Interviewer: The target is the acyl carrier protein of Listeria booriae: MKNNIDNIIIKAIEKVTRNYNVLELNEDDTLEAFGIKSILLFSFITELESSLNIEFNPIDISPLNFESISAVRLLIKKYVTSI

The starting minibinder is: SEMEKTLKLLSPKDIDYILRRPLEVIEAWREILMEMMEELEEELGDEELEKLKKKKKYIKDFLDEVIEVYDAAKKYRKKKKKKKGGEEDEN

Designer: All the structures and binding outcomes here come from computer prediction rather than measurement.

Interviewer: The first mutant is R21L. In helix 2 of the binder, R21 packs against target F42 and E55, forms a salt bridge with E49 and hydrogen-bonds to the F56 backbone. What happens?

Designer: Predicted affinity is much lower than for the starting design, our reference, and no reliable binding mode emerges. Leucine cannot make those polar bonds, which probably anchor this design.

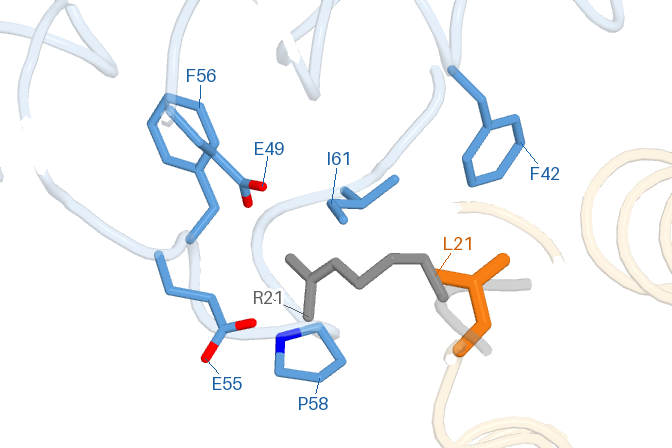
R21L overlaid on the reference pose near target F42, E49, E55 and F56, with the old side chain gray, the new one orange and the target blue. The close-ups each come from a single predicted structure, whose polar contacts are dashed; the text counts only contacts that most of the models share.

Interviewer: What about R21N, at the same site?

Designer: It comes out far behind in the prediction, also without a dependable pose. Asparagine is polar but short and uncharged, so it presumably cannot stand in for arginine's salt bridge.

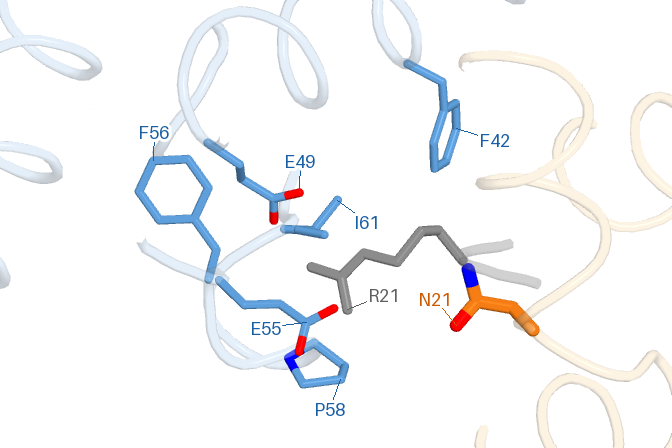
R21N overlaid on the reference pose near target E49, E55 and F56.

Interviewer: Binder I18, also in helix 2, only grazes target I39 and F42. How does I18M fare?

Designer: It is predicted to be neutral, so the reference stays. Methionine packs against target I39, F42 and S43, and binder V25 reaches F42, but the extra contact brings no evident benefit.

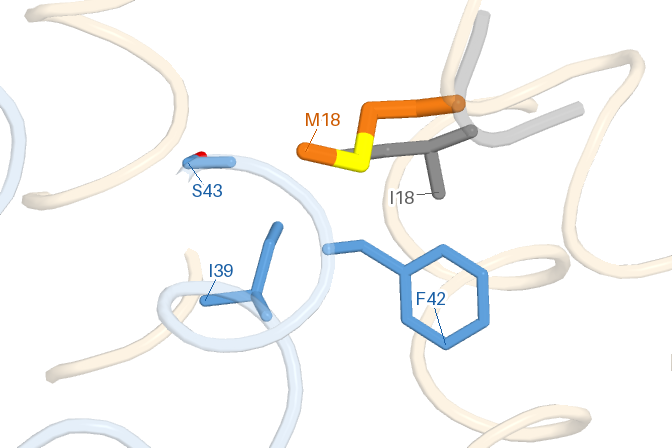
I18M with target I39, F42 and S43.

Interviewer: R20K changes a helix 2 residue that forms a salt bridge with target E55.

Designer: That is expected to reduce affinity, and the binder's placement becomes uncertain. Lysine keeps the charge, so arginine's reach or its broader hydrogen-bonding group may matter here.

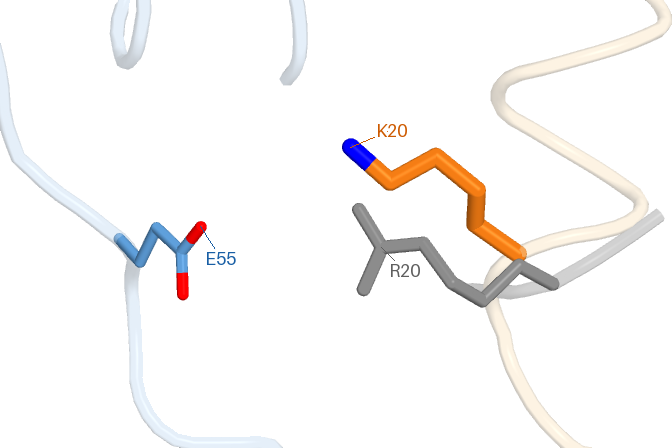
R20K with target E55.

Interviewer: And R20E, opposite that same glutamate?

Designer: Predicted affinity is lower, again with no trustworthy pose. The reversed charge rules out the salt bridge and could repel target E55. We keep arginine.

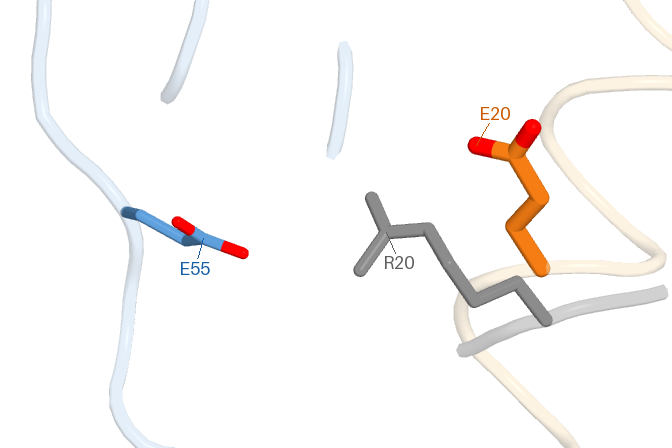
R20E with target E55.

Interviewer: Binder P22, in helix 2, rests against target F42. What does P22A do?

Designer: It comes out ahead in the prediction and becomes the reference. Alanine still touches F42, and binder V25 gains target F42 and P58. Meanwhile binder A28 leaves target P58 and I59, and R21 stops packing against E55. Proline strains helices, so alanine may let this one settle more comfortably.

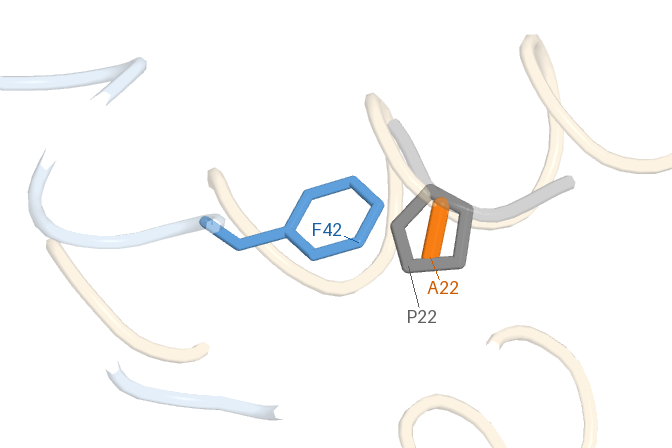
P22A with target F42.

Interviewer: Now R21L with A22 in place, where the arginine contacts target F42, E49 and the F56 backbone.

Designer: Here it is predicted to be beneficial, and it is carried forward. Leucine packs against target F42, I45, T46 and I61. Binder A28 regains target P58, while V25 loses F42 and R20 loses its bridge to E55. Only P22A separates this from the earlier R21L mutant, so removing proline apparently lets leucine fit this largely hydrophobic patch.

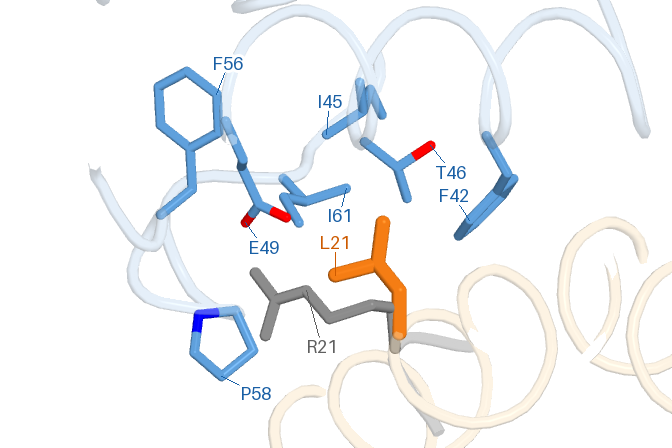
R21L with target F42, I45, T46, E49 and I61.

Interviewer: In binder helix 1, M3 lies against target I39. What about M3D?

Designer: Predicted affinity is essentially unchanged, and methionine stays. Aspartate keeps the I39 contact and hydrogen-bonds to target S38, perhaps compensating for its smaller nonpolar surface.

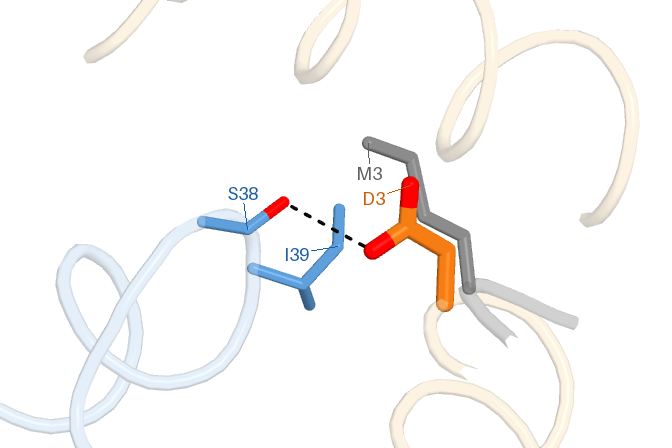
M3D with target S38 and I39.

Interviewer: F62V alters binder helix 3, where the phenylalanine covers target I61, S62 and P63.

Designer: It is expected to reduce affinity sharply, and no convincing pose is found. Valine is probably too small to span the surface the ring covers.

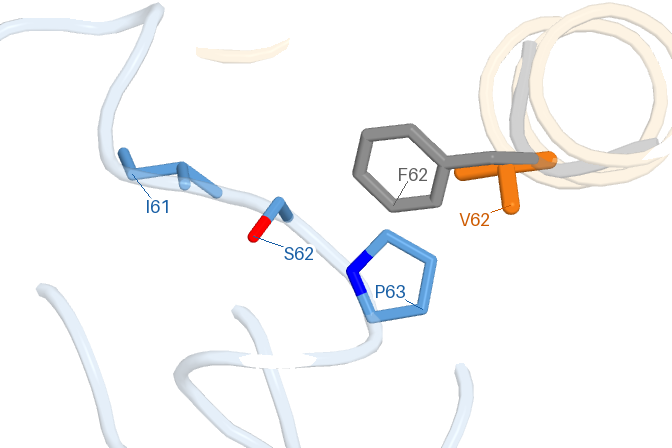
F62V overlaid on the reference pose near target I61, S62 and P63.

Interviewer: Binder L7, in helix 1, also touches target I39. How does L7I compare?

Designer: It comes out level in the prediction and is not kept. Isoleucine maintains the contact, and binder L10 and I18 join it on I39. Either hydrophobic shape seems to serve.

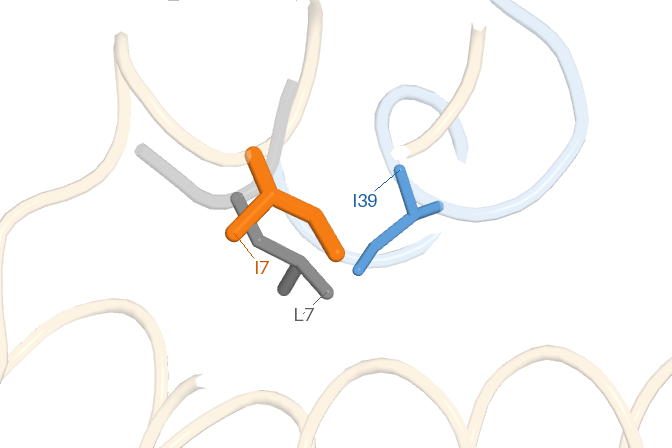
L7I with target I39.

Interviewer: E24A trims a helix 2 glutamate that packs against target P58.

Designer: The replacement is predicted to be neutral, leaving the reference as it is. Alanine still touches P58, though binder A28 no longer does. The acidic group appears to contribute little.

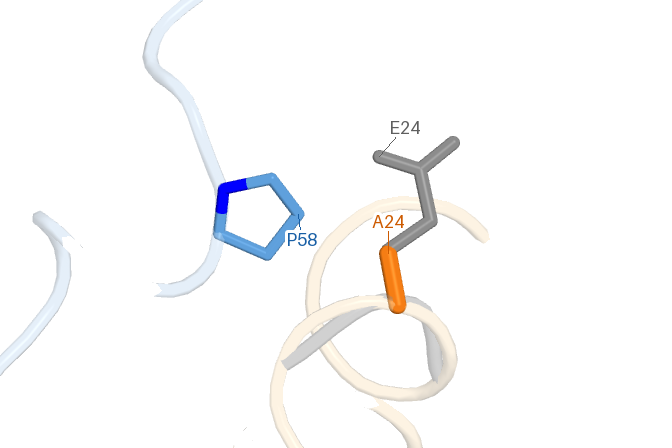
E24A with target P58.

Interviewer: What about L21Q, where the binder's leucine meets target F42, I45, T46 and I61?

Designer: Predicted affinity is far lower. Glutamine retains F42 and I61 and hydrogen-bonds to target E49, but loses I45 and T46. It likely falls between two options, offering neither leucine's packing nor arginine's charge.

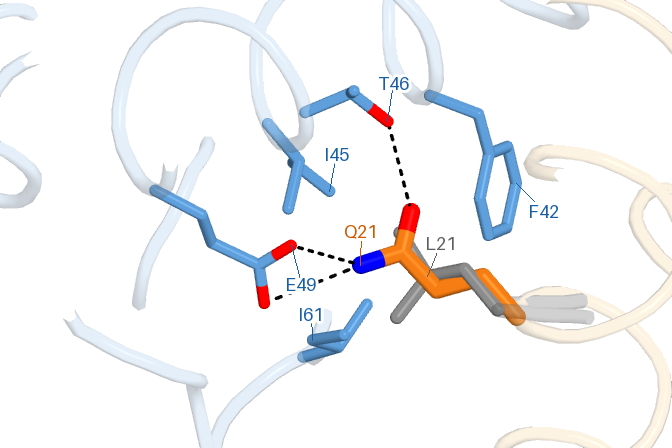
L21Q with target F42, I45, T46, E49 and I61.

Interviewer: Binder I18 now packs against target F42 and S43. What does I18R do?

Designer: It is predicted to be strongly deleterious, with no reliable placement on the target. A long, charged side chain is probably hard to accommodate beside that hydrophobic ring.

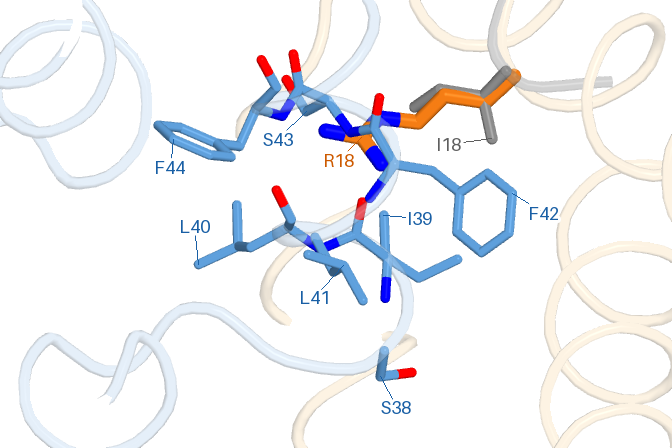
I18R overlaid on the reference pose near target I39, F42 and S43.

Interviewer: D14K changes a helix 2 residue with no consistent target contact.

Designer: It is expected to enhance affinity, making it the new reference. Lysine forms a salt bridge with target E47 and hydrogen-bonds to T46 and the S43 backbone, although binder A28 loses target P58. A long, positive side chain plausibly suits this acidic spot better than a short, negative one.

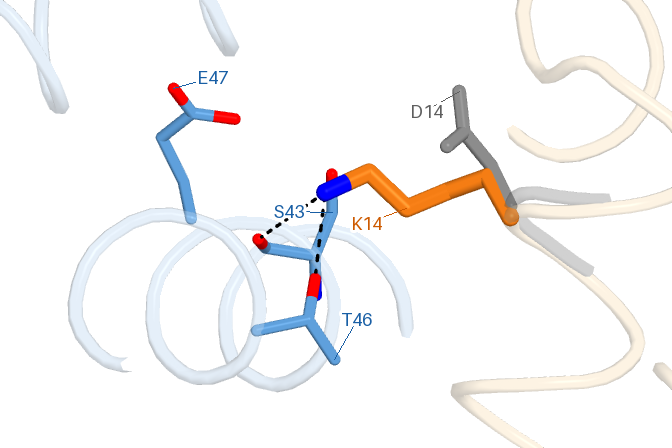
D14K with target S43, T46 and E47.

Interviewer: And I18M on this reference, with the isoleucine still against target F42 and S43?

Designer: This time it comes out behind in the prediction. Methionine touches target I39, F42 and S43, just as when it was neutral, so those contacts don't explain the difference. The intervening replacements seem to have changed what this position tolerates.

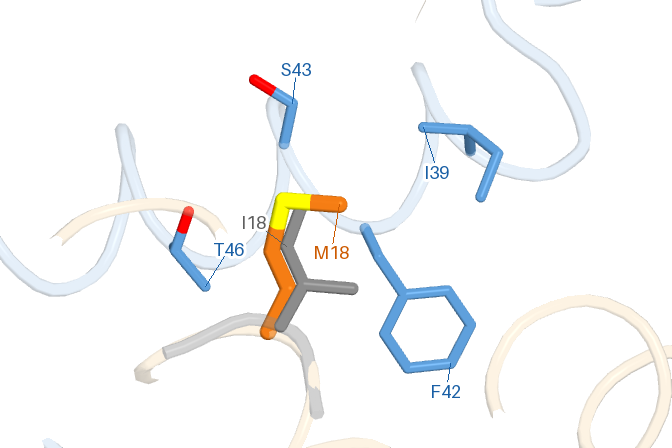
I18M with target I39, F42, S43 and T46.

Interviewer: F62M puts a flexible hydrophobic chain in place of the binder's ring on target I61, S62 and P63.

Designer: Predicted affinity is much lower. Methionine holds only P63, and binder W29 loses both its packing on target S62 and its hydrogen bond to the I61 backbone. Taken with the valine mutant, this suggests that hydrophobicity is not enough, and that the broad ring also helps position W29.

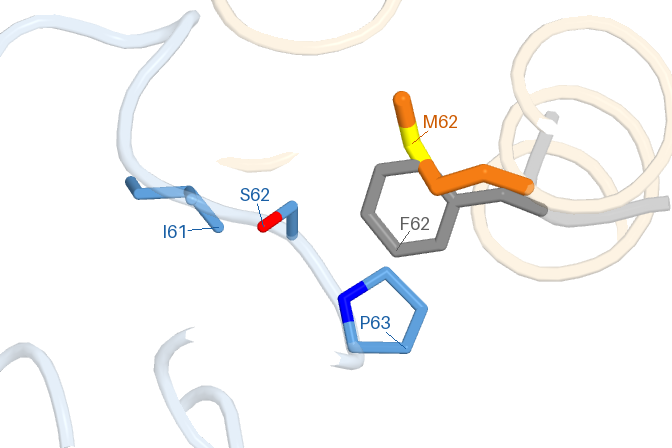
F62M with target I61, S62 and P63.

Interviewer: Binder V25, in helix 2, sits against target P58 and I61. How does V25E fare?

Designer: It falls far behind in the prediction, and the pose becomes uncertain. Burying a carboxylate against those nonpolar side chains would likely be costly.

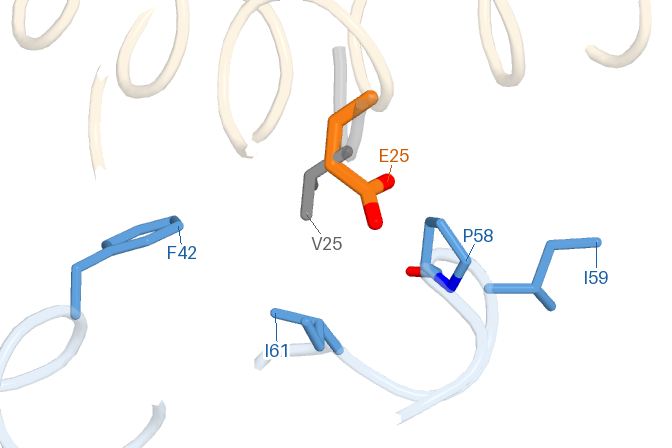
V25E overlaid on the reference pose near target F42, P58, I59 and I61.

Interviewer: L21R restores the binder's arginine where leucine now packs against target F42, I45 and I61.

Designer: Predicted affinity is about the same, so leucine stays. Arginine forms salt bridges with target E49 and E55, packs against E55 and hydrogen-bonds to the F56 backbone. Binder R20 regains its bridge to E55, while binder E24 comes close to that like charge. On balance, the polar network seems to be worth about as much as leucine's packing.

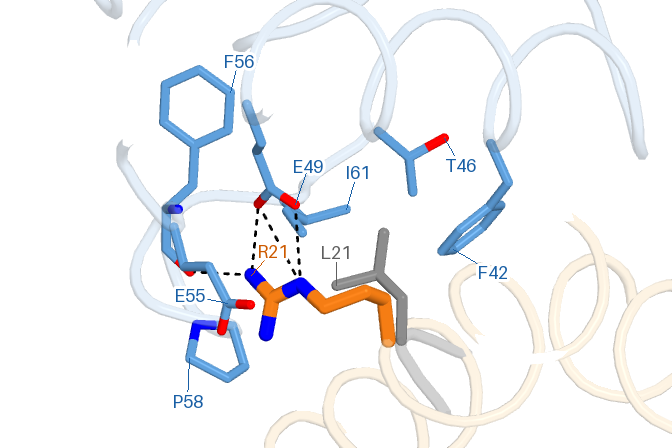
L21R with target F42, E49, E55, F56 and I61.

Interviewer: In binder helix 1, T6 touches target I39 and L40. What about T6D?

Designer: It is predicted to be beneficial and becomes the reference. Aspartate keeps both contacts, and over in helix 3, binder Y58 gains a hydrogen bond to the backbone of target L64. A small shift in the pose may be responsible, but the local contacts offer no explanation.

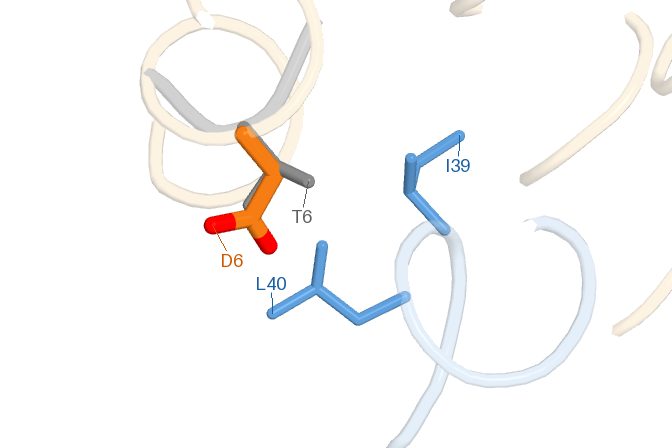
T6D with target I39 and L40.

Interviewer: Which design is best overall?

Designer: The one carrying T6D+D14K+R21L+P22A, which comes out far ahead of the start in the prediction and has a confidently modelled interface. Its sequence is: SEMEKDLKLLSPKKIDYILRLALEVIEAWREILMEMMEELEEELGDEELEKLKKKKKYIKDFLDEVIEVYDAAKKYRKKKKKKKGGEEDEN

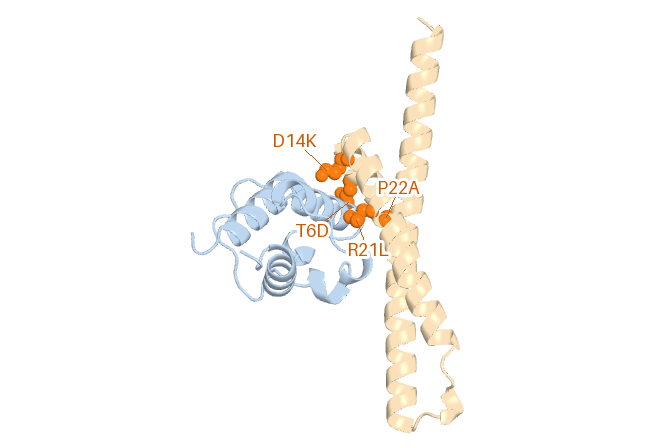
The final complex, with the target pale blue, the binder pale orange and the replaced side chains as orange spheres.

Interviewer: What does this target want from a binder?

Designer: The predictions favor nonpolar packing around target F42, I45, I61 and P63. On the binder, that means isoleucine at 18, valine at 25 and phenylalanine at 62, with W29 hydrogen-bonding to the target backbone. Alanine is preferred over proline at 22, and with it in place, position 21 takes either leucine for packing or arginine for salt bridges.

Beside that core, they favor lysine at binder position 14, facing target E47, and arginine at 20, at least in the starting design. Binder positions 3, 7 and 24 tolerate the replacements tried, and aspartate is preferred at 6 for unclear reasons.

They argue against arginine at 18, glutamate at 25, a neutral amide at 21, and valine or methionine at 62. They also caution against counting on extra contacts, or judging a replacement apart from its neighbors: the same leucine at 21 is predicted to be deleterious beside proline and beneficial beside alanine.